# Reading a nanobody interface on a RING-type E3 ubiquitin transferase

The surface this nanobody covers is almost entirely helical, with hydrophobic side chains interspersed among charged and polar ones. It belongs to a RING-type E3 ubiquitin transferase from the Pentapetalae group of flowering plants, and the sequence used may be just one domain of the protein.

Target: MAPLLSAAEQAEQLKQDGINYFQKNRFAAAIDAYTEAITLCPNVPIYWTNRALCHRKRDDWTRVEEDCRRAIQ

Starting nanobody: EVKLVESGGGLVQPGGSLRLSCAASGSTFGILLGGWYRQTPGKQRDLVADIVSEEMIDYGDSVKGRFTISRDNTKNTVYLQMNSLKPEDTAVYYCYGFVGGYRVYWGQGTQVTVSS

Residues are numbered sequentially along each chain, without an antibody numbering scheme. All structures and effects on binding here are computed, and none is measured. Each step mutates the best design so far, called the current lead, and is compared with it.

## Step 1: L33W/D50E

In the nanobody's CDR1, L33 rests against target A52 and C68. In CDR2, D50 touches target L53 and forms a salt bridge with R56. Does L33W/D50E compromise binding?

Result: Yes, predicted binding is badly compromised. W33 spreads across target A52, L53, R56, V64 and C68, and E50 keeps the salt bridge, but nanobody L47 and Y96 lose touch with R56. The larger side chains may crowd that arginine, though their effects cannot be separated.

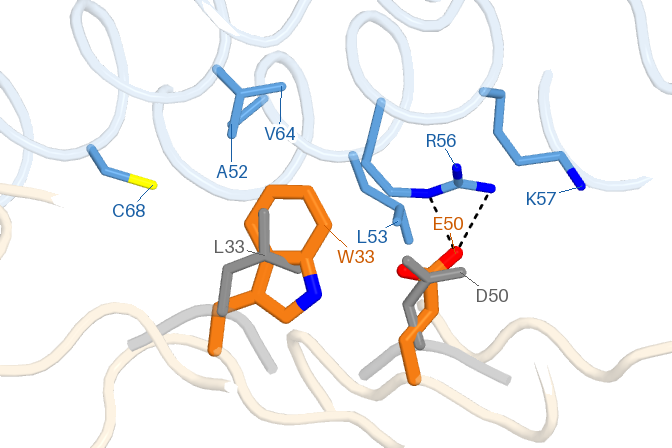
L33W/D50E near target A52, L53, R56 and C68, with old side chains in gray, new ones in orange and target residues in blue. Only one of the repeated predictions is pictured each time, with dashes for its possible hydrogen bonds; the text follows the consensus of the predictions, so the two can differ.

## Step 2: L33I

This mutation moves the branch point of the CDR1 leucine that touches target A52 and C68. Does the L33I variant outperform the current lead?

Result: Yes, it is predicted to bind better, and it becomes the current lead. I33 now leans on target L53, while nanobody D50 loses its contact with that residue. Isoleucine suits a hydrophobic neighborhood, but so does leucine, and the contacts do not explain the gain.

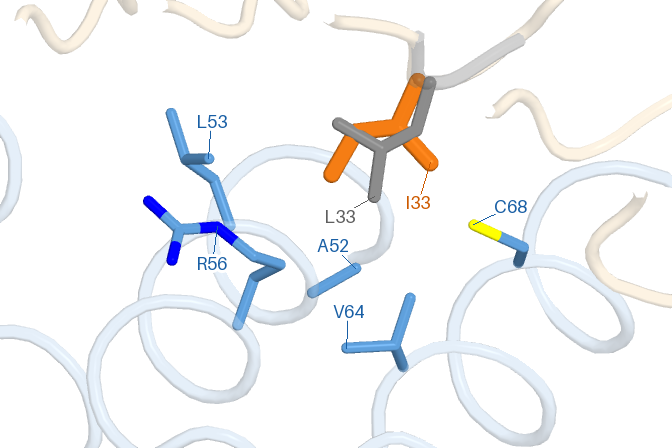
L33I beside target A52, L53 and C68.

## Step 3: L32F/Y102F

Nanobody L32, in CDR1, lies against target T49, C68 and I72. Y102, in CDR3, makes a backbone hydrogen bond to target R69. Does L32F/Y102F improve the fit?

Result: No, modelled binding worsens sharply. Both new residues keep the old contacts, but nanobody F98 loses target R69, and V104 no longer nestles against E65. A ring at position 32 may be too bulky and disturb CDR3, although Y102F could also contribute.

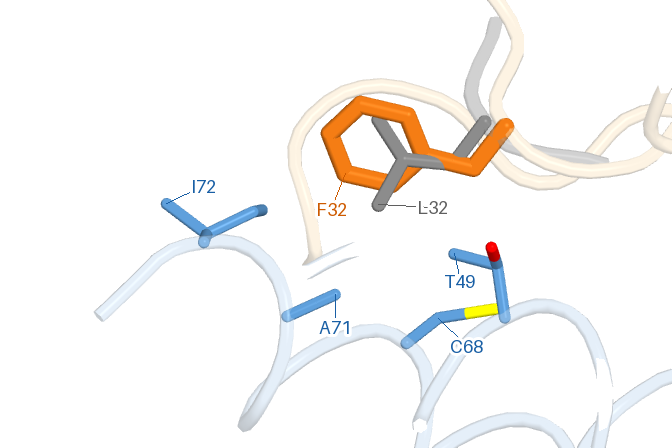
L32F among target T49, C68, A71 and I72.

## Step 4: V52A

The nanobody's V52, in CDR2, sits against target T49 and L53. How does V52A alter the interaction?

Result: The predicted interaction is diminished. The alanine still touches target L53 but no longer reaches T49. Nanobody I33 and D50 pick up nearby contacts, yet these apparently cannot replace the surface that valine's methyl groups cover.

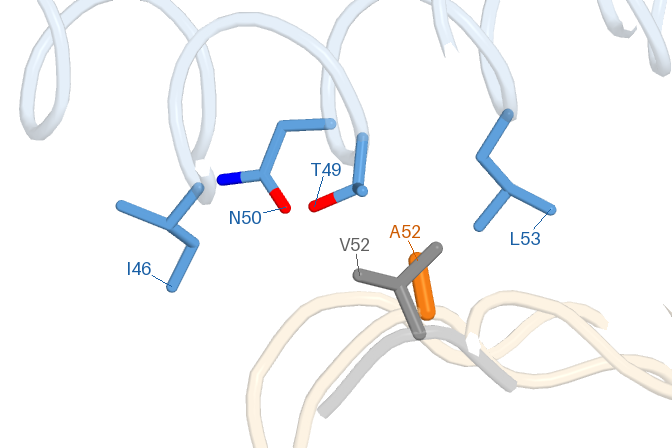
V52A near target I46, T49, N50 and L53.

## Step 5: Y102G

Nanobody Y102 engages target R69 through a backbone hydrogen bond, and glycine removes its side chain altogether. Briefly, what does Y102G do to binding?

Result: It improves predicted binding, and Y102G joins L33I in the current lead. The bond to target R69 survives, so it does not need the ring. Glycine may let CDR3 adopt a more comfortable shape, but the unchanged contacts offer no direct explanation.

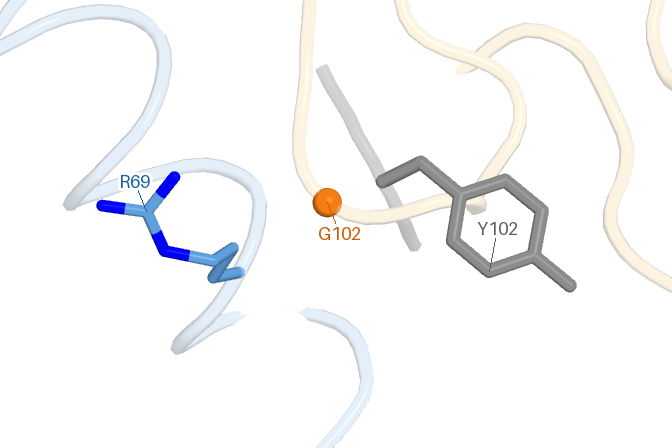
Y102G next to target R69.

## Step 6: F98L

In CDR3, F98 lies across target E65, C68 and R69. Before F98L goes on an order sheet, does it hurt binding?

Result: No, it is essentially neutral in the prediction, and the current lead keeps F98. Leucine touches target V64, E65 and C68, and nanobody I33 gains A52 and C68. Meanwhile, G102 loses its bond to target R69 and V104 its packing against E65. The gains and losses may cancel, suggesting that a ring is optional here.

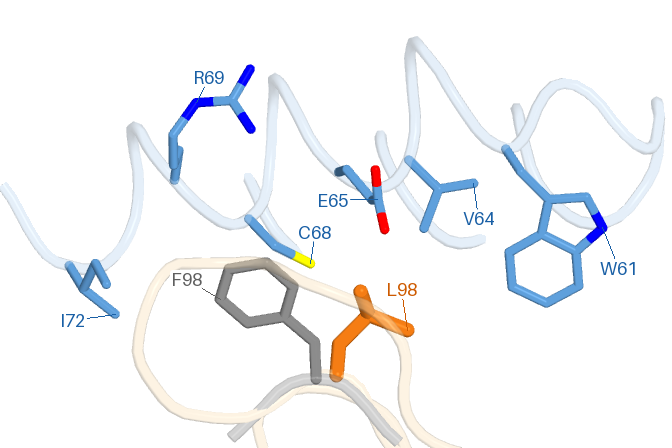
F98L facing target V64, E65, C68 and R69.

## Step 7: D58R

Nanobody D58, in CDR2, forms salt bridges with target R56 and K57. Is binding compromised by D58R?

Result: Yes, severely, according to the prediction. The variant has no reliable binding pose, so there are no new contacts to interpret. The likely cause is a long, positive side chain placed opposite positive target residues, turning attraction into repulsion.

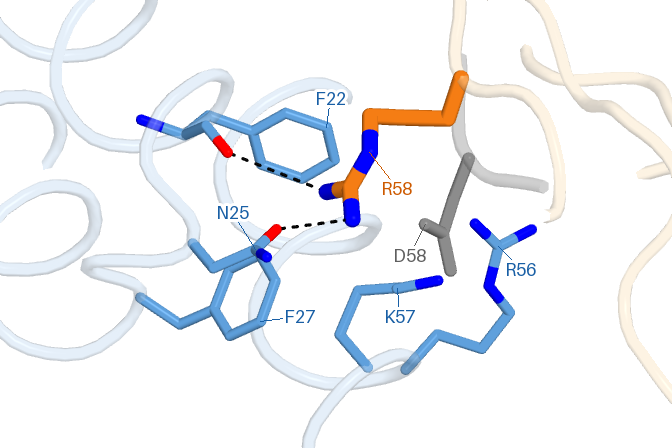
D58R near target F22, R56 and K57.

## Step 8: F29L/M56K

F29, in CDR1, touches target I72. M56, in CDR2, nestles among target I19, F22, Y34, N50 and L53. Does the F29L/M56K variant outperform the current lead?

Result: No, it is predicted to bind far worse, and its position on the target becomes uncertain. Burying lysine's charge in a largely hydrophobic pocket would be costly, which makes M56K the chemical suspect. This pair alone cannot establish that.

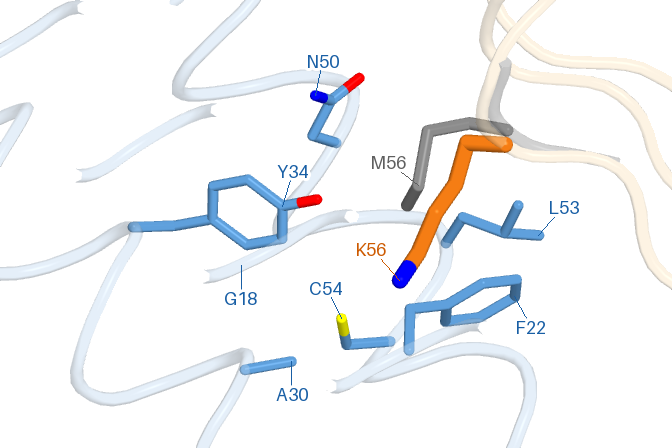
M56K, with the variant laid onto the earlier design's pose, among target F22, Y34, N50 and L53.

## Step 9: L32Q/D58S

Nanobody L32 contacts target T49, C68 and I72, while D58 pairs with the charges of R56 and K57. Does L32Q/D58S make the surfaces more complementary?

Result: Yes, computed binding improves, and both mutations enter the current lead. Q32 gives up target I72 but stays against T49 and C68, adding a hydrogen bond to the C68 backbone. S58 replaces the salt bridges with hydrogen bonds to the same residues.

Elsewhere, nanobody I33 gains target A52 and C68, F98 trades R69 for W61, and V104 lets go of E65. The new polar contacts plausibly help, but neither mutation can take the credit alone.

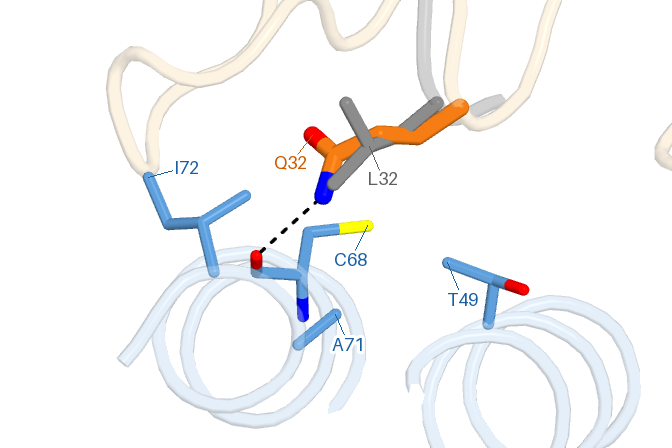
L32Q beside target T49, C68 and I72.

## Step 10: E55P

Nanobody E55, in CDR2, touches target I19 and makes a backbone hydrogen bond to Q23. What does E55P do to the interaction?

Result: The modelled interaction is greatly diminished. Proline still touches target I19, but the Q23 bond disappears, as do the bonds from nanobody S58 to target R56 and K57. Proline restricts the backbone and lacks an amide hydrogen, so it probably distorts this stretch of CDR2.

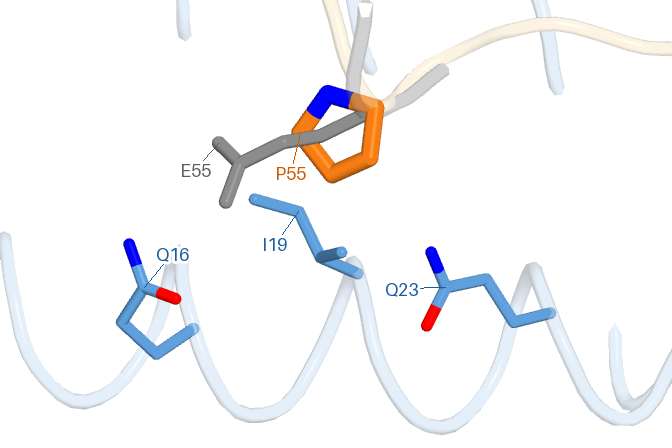
E55P near target Q16, I19 and Q23.

## Step 11: Q32Y

The nanobody's Q32 lies against target T49 and C68 and hydrogen-bonds to the C68 backbone. In short, how does Q32Y affect binding?

Result: It strongly impairs predicted binding. Tyrosine touches target T49 and I72 but loses C68 entirely, and nanobody S58 loses its bond to R56. Nanobody W106 gains a contact with target W61, evidently too little to compensate. Together with the L32F-containing variant in step 3, this suggests that rings fit poorly at position 32.

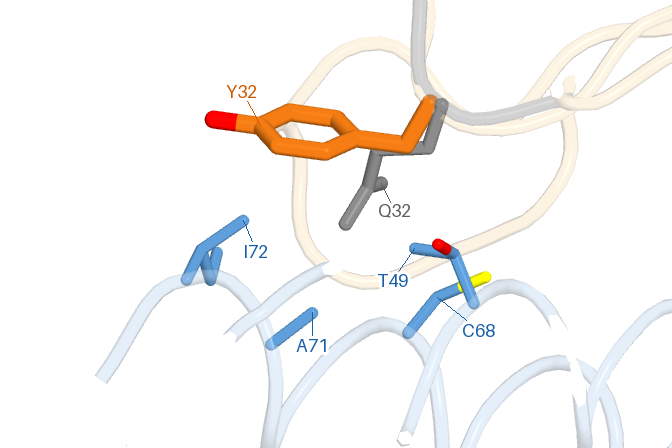
Q32Y among target T49, C68, A71 and I72.

## Step 12: F29L

Here the CDR1 phenylalanine that touches target I72 is changed on its own. If we were ordering F29L, should we expect binding to suffer?

Result: No, predicted binding is about the same, and the current lead keeps F29. Leucine also reaches target I72, so either hydrophobic side chain seems adequate. This points to M56K as the main problem in step 8, although the current lead has changed since then.

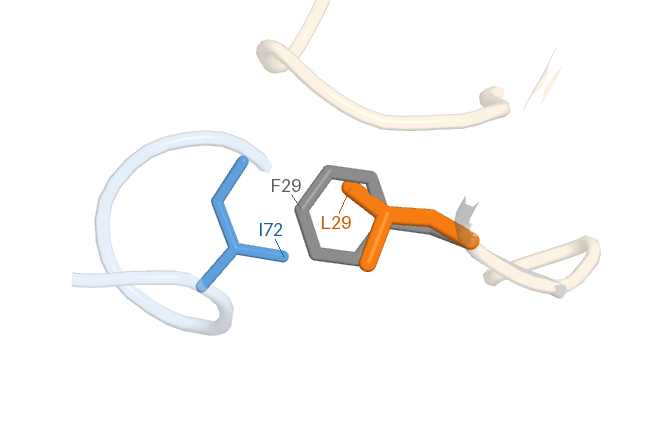
F29L next to target I72.

## Step 13: S58D/G102S

Nanobody S58 hydrogen-bonds to target R56 and K57, and the G102 backbone bonds to R69. Does S58D/G102S compromise binding?

Result: Yes, binding is predicted to weaken. D58 restores the salt bridges, while S102 loses the bond to target R69 and only grazes E65. The loss of that bond may matter, but neither mutation is isolated. Regaining salt bridges does not guarantee a better prediction.

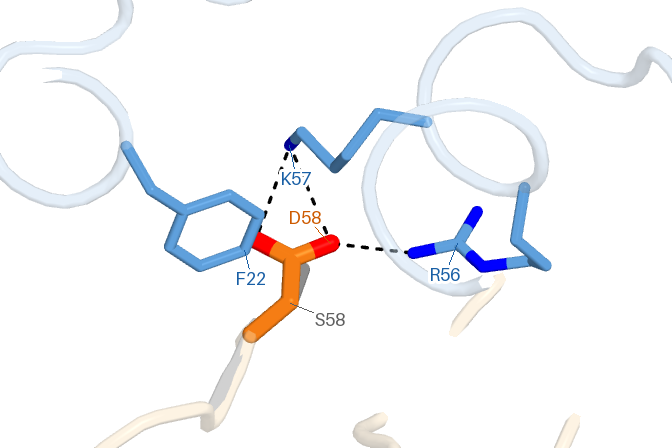
S58D facing target F22, R56 and K57.

## Step 14: V52E

Nanobody V52 covers target T49 and L53, and glutamate brings extra length and a negative charge. Does the V52E variant outperform the current lead?

Result: No, it underperforms by a wide margin in the prediction, with no dependable pose. A carboxylate would probably be shielded from water here without a good partner. Alongside V52A, this suggests that the site needs a hydrophobic side chain of about valine's size.

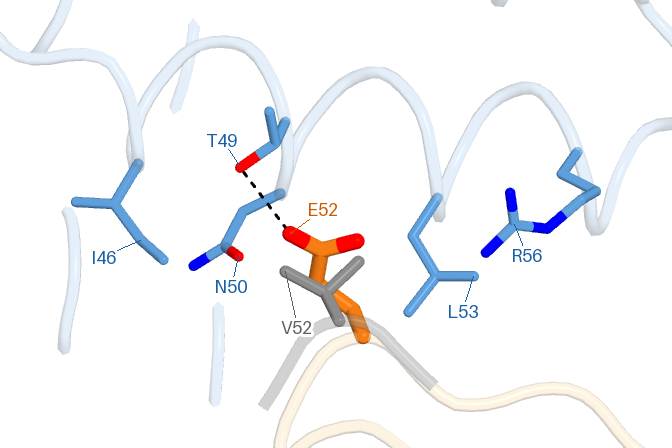
V52E near target T49, N50, L53 and R56.

## Step 15: I33L

Nanobody I33 now touches target A52, L53 and C68. Does returning to leucine with I33L improve the fit?

Result: No, computed binding is essentially unchanged, and I33 stays. Leucine reaches the same target residues, although nanobody Q32 no longer presses against C68. Isoleucine's advantage in step 2 therefore seems to depend on the surrounding sequence.

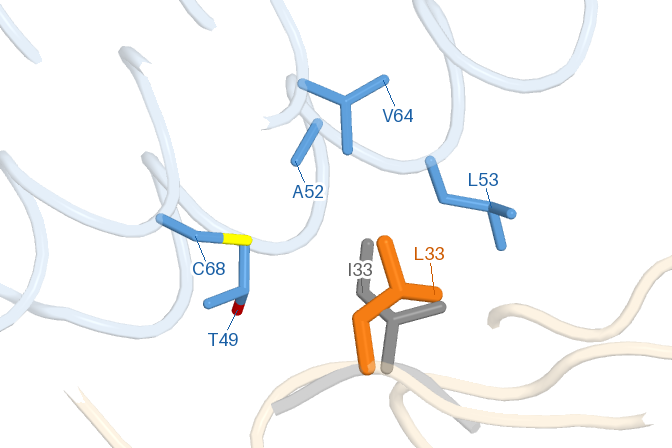
I33L among target A52, L53, V64 and C68.

## Step 16: Y96F

At the base of CDR3, Y96 rests against target W61. How does removing its hydroxyl with Y96F change the interaction?

Result: The predicted interaction is diminished, so Y96 stays. Phenylalanine only brushes target R56 and W61, and nanobody S58 loses its bond to R56. The hydroxyl may help position the ring and its neighbors, although it makes no evident hydrogen bond to the target.

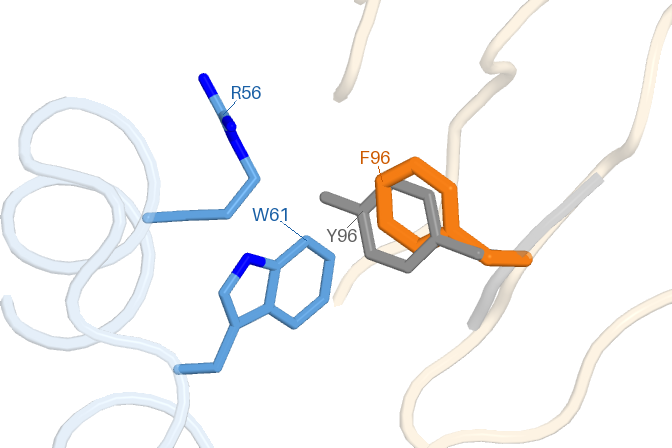
Y96F beside target R56 and W61.

## The final design

The best design overall is the one from step 9, carrying L32Q/L33I/D58S/Y102G. Its interface is confidently modelled, and it is predicted to bind far better than the starting nanobody.

Final nanobody: EVKLVESGGGLVQPGGSLRLSCAASGSTFGIQIGGWYRQTPGKQRDLVADIVSEEMISYGDSVKGRFTISRDNTKNTVYLQMNSLKPEDTAVYYCYGFVGGGRVYWGQGTQVTVSS

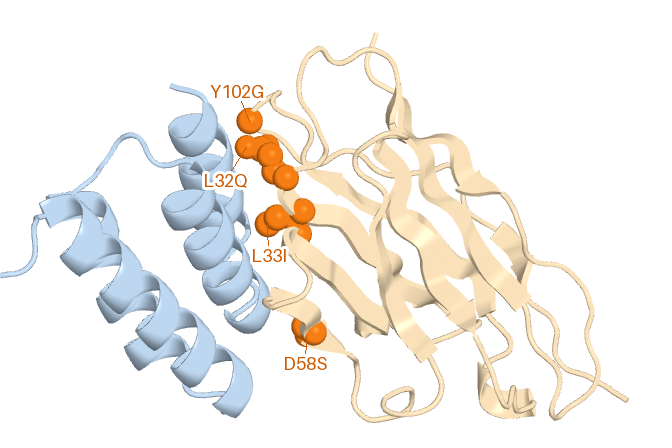
The whole final complex, with the target in pale blue, the nanobody in pale orange and side chains that differ from the start as orange spheres.

## What this target wants from a binder

The predictions favor well-sized hydrophobic side chains around target L53. Nanobody M56 fills the pocket lined by I19, F22 and Y34, V52 covers T49 and L53, and isoleucine or leucine at 33 spans A52, L53 and C68. Nanobody positions 29 and 98 each accept phenylalanine or leucine, while tyrosine is preferred to phenylalanine at 96, against target W61.

Target R56 and K57 call for polar or acidic partners. Nanobody D50 and Y37 engage R56, though neither is varied alone, and serine or aspartate at 58 can reach both residues. The favored design also has Q32 bonding to the target's C68 backbone, along with backbone hydrogen bonds from nanobody E55 to target Q23 and from G102 to R69.

On the nanobody, the predictions argue against arginine at 58, glutamate or alanine at 52, proline at 55, aromatic rings at 32 and probably lysine at 56. Enlarging 33 and 50 together also fares poorly. Extra contacts alone do not ensure better predicted binding: the favored side chains fit the available space and suit the chemistry opposite them.